Client: The target is the bacterial CRISPR-associated endoribonuclease Cas2: MRDLILNKYELMWMMVLFDLPVIEKKERKDATEFRKFLLDNGFSMVQYSIYTKLFSGKDACEKYYKMIHDNLPTKGKVDIITITDRQYGNIISYNAGEKRQKKQPEQFLLF

My starting nanobody, numbered sequentially, is: EVQLQASGGGFVQPGGSLRLSCAASGSTFALAVLGWFRQAPGKEREFVSAIKTGYRPRSYYADSVKGRFTISRDNSKNTVYLQMNSLRAEDTATYYCAPADGADGDDDYDYWGQGTQVTVSS

This is the structural model for those sequences.
Amino acid sequence: MRDLILNKYELMWMMVLFDLPVIEKKERKDATEFRKFLLDNGFSMVQYSIYTKLFSGKDACEKYYKMIHDNLPTKGKVDIITITDRQYGNIISYNAGEKRQKKQPEQFLLF
Amino acid sequence: EVQLQASGGGFVQPGGSLRLSCAASGSTFALAVLGWFRQAPGKEREFVSAIKTGYRPRSYYADSVKGRFTISRDNSKNTVYLQMNSLRAEDTATYYCAPADGADGDDDYDYWGQGTQVTVSS
């Protein structure tokens, strides 16, 4: 039963990566507003300009693609990567001569 | 909340050098773009330099300081440095560090703090 494929309910991570200009005052304001927008909508910062959010399925992600598109800054680049929770758990991270694994949610009780 | 503390200012003769430090403390809200701004008396605050880490990291410099100032970051200490070489009288100002992607407008004035004074004079 737990191995049945219910692809519409497969946990998904949305990763938003942005590279926004910050020299001009308006550019800095726009970057701040975009970052705040992501935080206000449940994204968490993994590191500078990389924000992630866990979704209960691919359909939930579709709503957020449109919402992000409608709130894009006028300058810069925004990349969006969506991966399964399994793929997220397989991320290989190096830290000064060490390997470490990305921490995964320990339970998937409610979404 | 994040607290930013600028330090390292002082008096220096033209052609001299100073190294400013910006230490971040407080909440776990990570500061990904840290910048230096300066304000001379009677003038508006202006951008000096910023350092961006993470996705597509890079450094930014105002044209007036390119080649003379170098920004760097020590993530283990959550500290940003501004090495200022070949200082000129026109560099005299109060220097502030702030989140460069959040240091705009009146809504962000809480990031500015007291700053650190740099005086370049004969």

Consultant: All structures and outcomes here are computed predictions, not laboratory measurements.

Client: What would you expect from G54->D in the binder's CDR2?

Consultant: Expect weaker binding, likely. Neither version has a reliable pose, so contacts cannot explain why. The starting design remains the reference, our best so far.

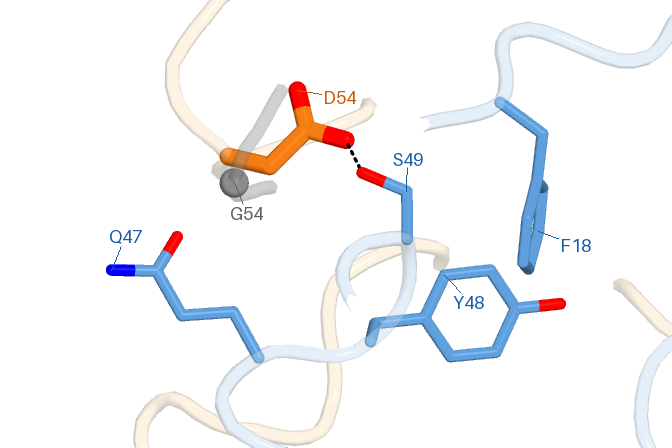
G54->D near target F18, Q47, Y48 and S49, with the old side chain gray, the new one orange and target residues blue. Each close-up shows one of several predicted models, with close polar atoms joined by dashes; the description keeps to bonds found in a majority of the models.

Client: What happens to binding with A100->P in CDR3?

Consultant: It likely goes down. Proline restricts the loop's backbone, but the placement is still too uncertain to suggest a cause. The reference stands.

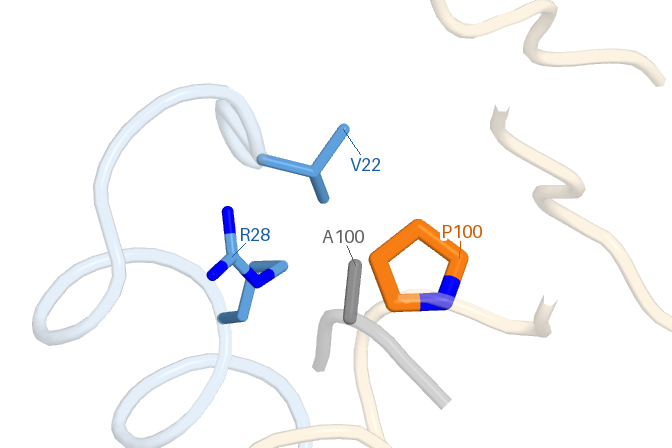
A100->P near target V22 and R28.

Client: Suppose V33->L were introduced into CDR1. What would happen?

Consultant: Binding would likely improve. A credible pose emerges, with L33 against the target's V22 and Y48. The longer hydrophobic side chain may reach a patch that helps anchor the binder. This becomes the reference.

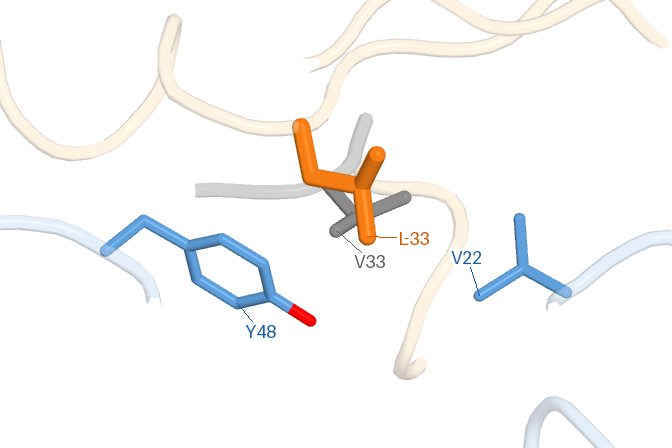
V33->L with target V22 and Y48.

Client: Would ordering L33->A together with R58->Y in CDR2 give me a better binder?

Consultant: No, a much worse one is predicted, with no dependable pose. In the reference, L33 rests on target V22 and Y48, and R58 forms a salt bridge with target D19. Alanine shortens the first side chain and tyrosine removes the second's charge; either could be responsible. We keep L33 and R58.

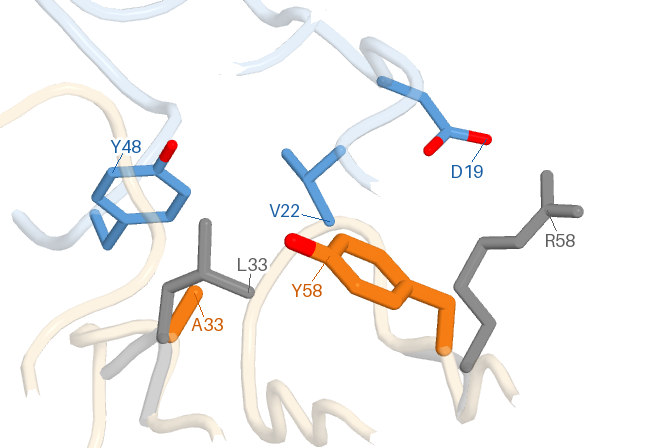
L33->A and R58->Y overlaid on the reference pose, with target D19, V22 and Y48.

Client: What would you expect from G54->D now that L33 is present?

Consultant: Expect stronger binding, probably. Glycine only grazes target Q47, whereas aspartate packs against Q47 and S49 and hydrogen-bonds to S49 and the backbone of Y48 and S49. The pose shifts, adding salt bridges from binder R56 and D108 to target D79 and K36, respectively, while binder K52 and Y55 lose some packing.

The same replacement hurt earlier, so it seems to need the footing that L33 provides. D54 joins the reference.

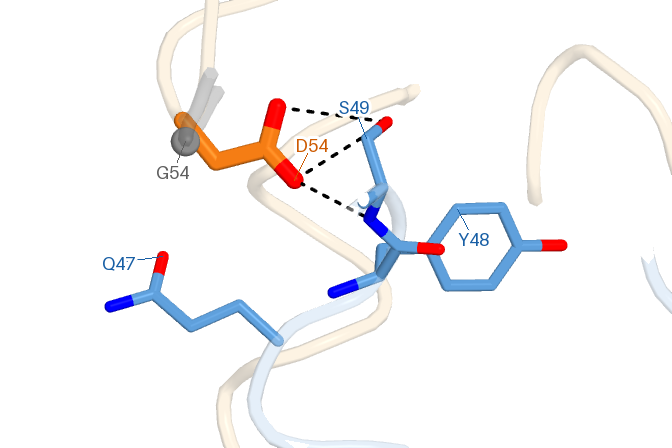
G54->D with target Q47, Y48 and S49.

Client: What happens to binding in the CDR3 variant D101->E?

Consultant: It likely falls sharply. D101 forms a salt bridge with target R35, hydrogen-bonds with T32 and Y48, and packs against A31 and Y48. Glutamate keeps the charge, yet no trustworthy pose remains, suggesting that one extra carbon spoils the fit. D101 stays.

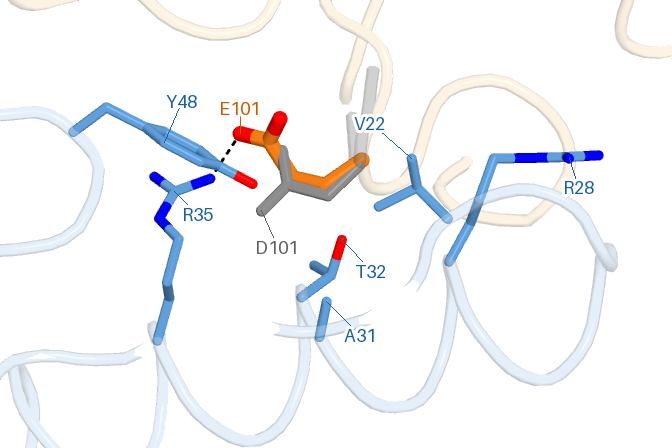
D101->E with target A31, T32, R35 and Y48.

Client: Suppose R58->I were introduced. What would that do?

Consultant: Binding would probably weaken greatly. Isoleucine cannot replace the salt bridge to target D19, and the pose becomes uncertain. Changed alone this time, R58 looks important in its own right, so we retain it.

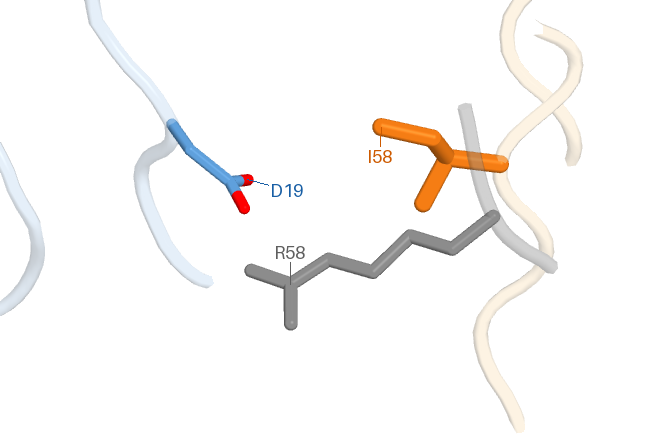
R58->I with target D19.

Client: Would ordering F29->S in CDR1 together with A100->P give me a better binder?

Consultant: Yes, a better one is predicted. F29 lies against target V46 and Q47; S29 instead makes a backbone-to-backbone hydrogen bond with target Y48. A100 packs against target V22, while P100 only brushes V22 and R28. Binder Y60 gains a hydrogen bond to the target's L20 backbone, though binder K52 and D101 lose hydrogen bonds.

The smaller serine may let CDR1 approach differently, but neither replacement is isolated in this background, so neither gets the credit. Both enter the reference.

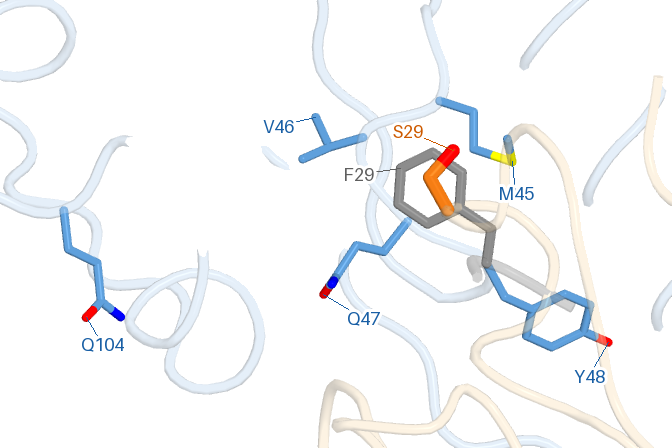
F29->S with target M45, V46, Q47 and Y48.

Client: What would you expect from L33->R combined with D54->S?

Consultant: Expect far weaker binding, likely, and no convincing pose. Arginine puts a charge where leucine meets target V22 and Y48, while serine removes the carboxylate beside target Y48 and S49. Their effects cannot be separated here, and neither is kept.

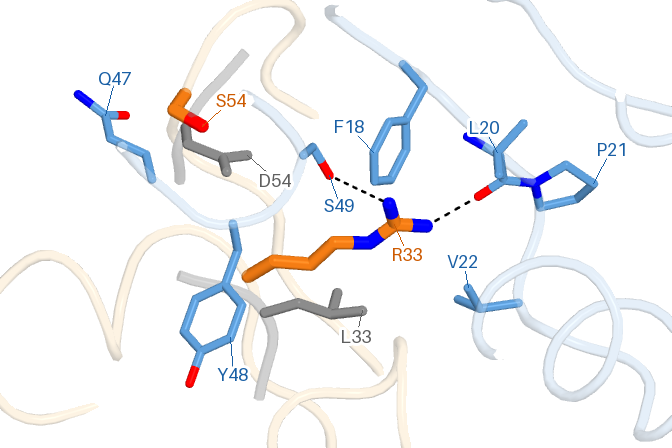
L33->R and D54->S with target V22, Q47, Y48 and S49.

Client: What happens to binding with K52->T in CDR2?

Consultant: It likely drops steeply. K52 makes only light contact with target F18, D19, Y48 and S49, yet with threonine the binder adopts another pose, where T52 just skims target V22. Lysine's length or charge may help orient the binder, though such faint contacts leave this unsettled. K52 stays.

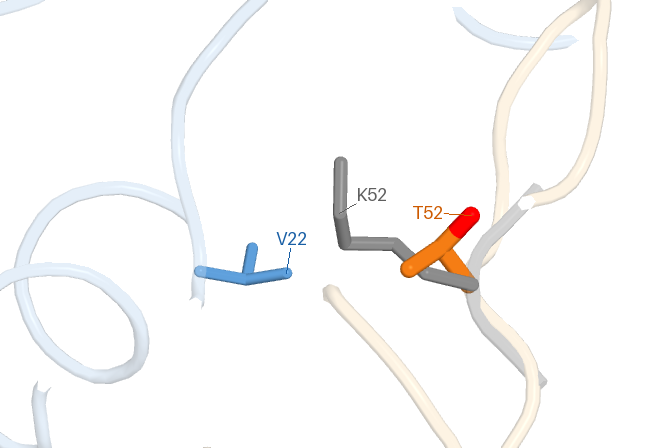
K52->T near target V22, with the reference overlaid on the new pose.

Client: Suppose A103->W were introduced into CDR3. What would happen?

Consultant: Binding would likely improve. Alanine has no lasting contact, whereas tryptophan settles against target V22 and R28. Its broad ring plausibly suits both the valine and the arginine's long side chain. Binder P100 also gains packing on target Y48, while binder A30 and D104 lose theirs on target M45 and K25. This is the new reference.

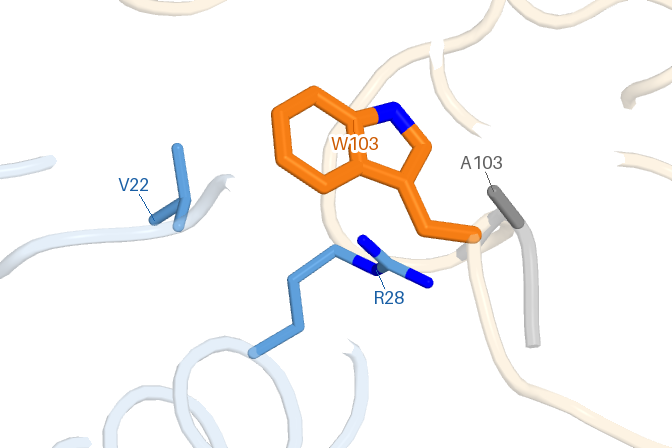
A103->W with target V22 and R28.

Client: Would ordering G105->S in CDR3 give me a better binder?

Consultant: No, an equivalent one is predicted. Neither residue keeps in contact with the target, so the added hydroxyl apparently has no partner there. The reference is unchanged.

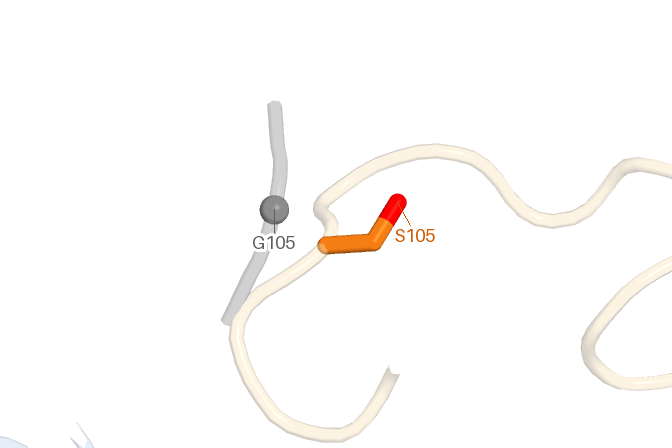
G105->S, with no target residue near enough to draw.

Client: What would you expect from A30->P in CDR1?

Consultant: Expect roughly unchanged binding. Alanine grazes target M45 and proline grazes target K103, so the position seems peripheral. A new hydrogen bond from binder D104 to target T32 brings no evident benefit, and A30 stays.

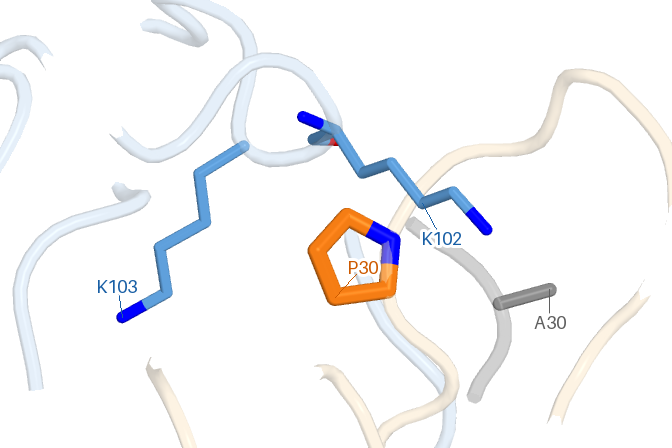
A30->P near target K102 and K103, with the reference overlaid on the new pose.

Client: What happens to binding with D54->S alone?

Consultant: It likely goes down a long way. Serine still touches target Q47 and hydrogen-bonds to S49, but loses the bonds to the Y48 and S49 backbone. Binder Y60 also loses its backbone bond to target L20, despite binder K52 gaining a salt bridge to target D19. A hydroxyl seems a poor substitute for the carboxylate, so D54 remains.

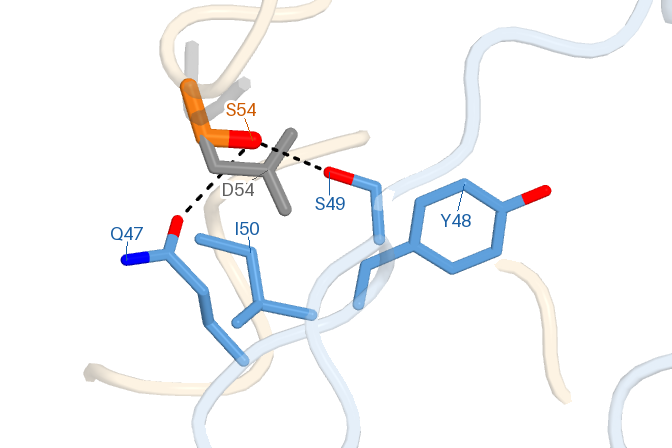
D54->S with target Q47, Y48, S49 and I50.

Client: Suppose D54->V were introduced instead. What then?

Consultant: Binding would probably weaken severely. Valine's side chain cannot hydrogen-bond and scarcely reaches target Q47 and S49. Binder K52 and Y60 form new bonds with target D19, apparently without compensating. Both serine and valine lose the backbone hydrogen bonds, which suggests those are aspartate's main contribution. We keep D54.

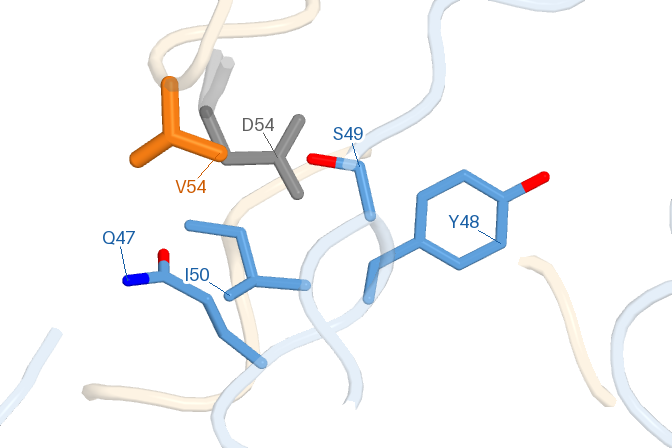
D54->V with target Q47, Y48, S49 and I50.

Client: Would ordering G102->L in CDR3 give me a better binder?

Consultant: No, the prediction is about the same. Like glycine, leucine finds no steady target contact. Added hydrophobic bulk seems to need a surface to rest on, and the reference stands.

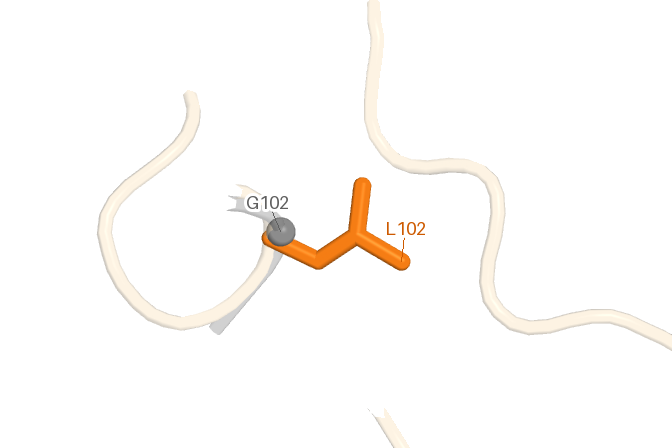
G102->L, with no target residue near enough to draw.

Client: What would you expect from Y55->H in CDR2?

Consultant: Expect much weaker binding, likely. Tyrosine packs against target L17, F18, I50 and D79, and hydrogen-bonds to D79. Histidine retains only L17 and I50, and neighboring binder D54 loses its bond to the target's Y48 backbone. The smaller ring probably cannot span this site, so Y55 stays.

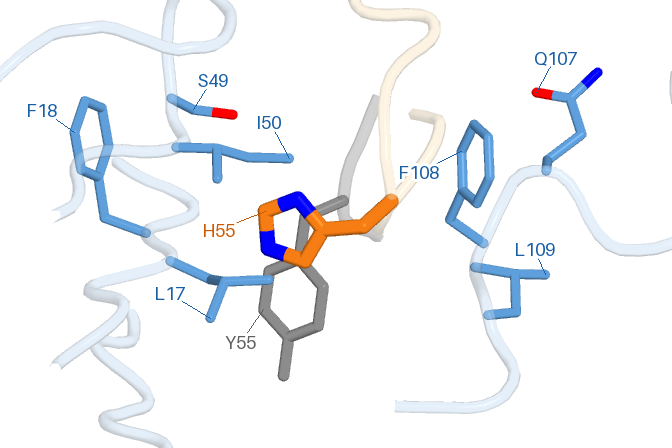
Y55->H near target L17, F18 and I50, with the reference overlaid on the new pose.

Client: What happens to binding in the P100->M variant?

Consultant: It likely falls substantially. Proline sits against target Y48, whereas methionine lies on target V22 and R28, the surface used by binder W103. W103 loses its packing on V22, and binder D101 loses its salt bridge to target R35. The longer, more flexible residue may crowd its neighbors and rearrange CDR3. P100 stays.

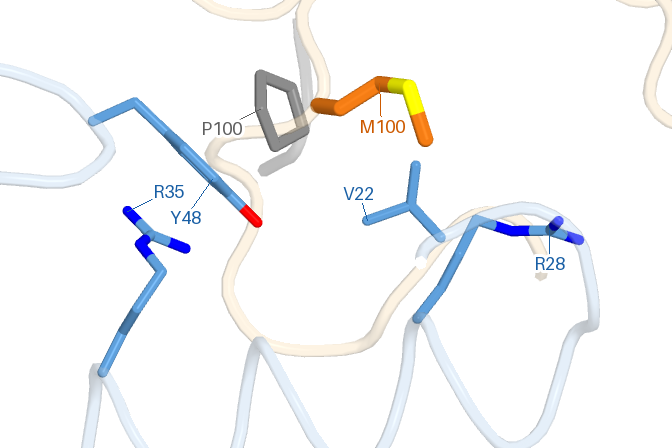
P100->M with target V22, R28, R35 and Y48.

Client: Which design is best overall?

Consultant: The one carrying F29->S, V33->L, G54->D, A100->P and A103->W. It has a confidently modelled interface and is predicted to bind far better than the start: EVQLQASGGGFVQPGGSLRLSCAASGSTSALALLGWFRQAPGKEREFVSAIKTDYRPRSYYADSVKGRFTISRDNSKNTVYLQMNSLRAEDTATYYCAPPDGWDGDDDYDYWGQGTQVTVSS

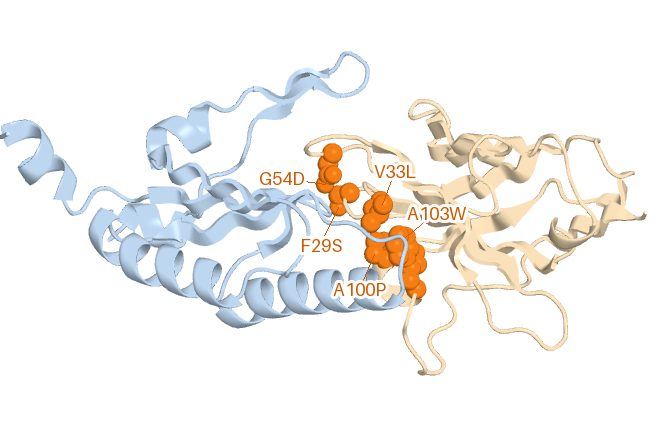
The final complex, with the target pale blue, the binder pale orange and side chains that differ from the start as orange spheres.

Client: What does this target want from a binder?

Consultant: The predictions favor hydrophobic cover for the target's Y48 and V22: binder L33 and compact P100 against Y48, and W103 across V22 and R28. Binder K52 also rests on Y48, while framework residues F37, F47 and Y60 pack around target R28, I23 and V22.

They also favor closely matched polar groups: aspartate at binder 54 for the target's Y48 and S49 backbone, and tyrosine at 55 to span target L17, F18, I50 and D79. Salt bridges join binder R56 to target D79, R58 to target D19, and D101 to target R35.

They disfavor serine or valine at binder 54, histidine at 55, threonine at 52, isoleucine at 58, methionine at 100, and even the modest lengthening to glutamate at 101. The replacements at binder 30, 102 and 105, which make little or no contact, are predicted to change little.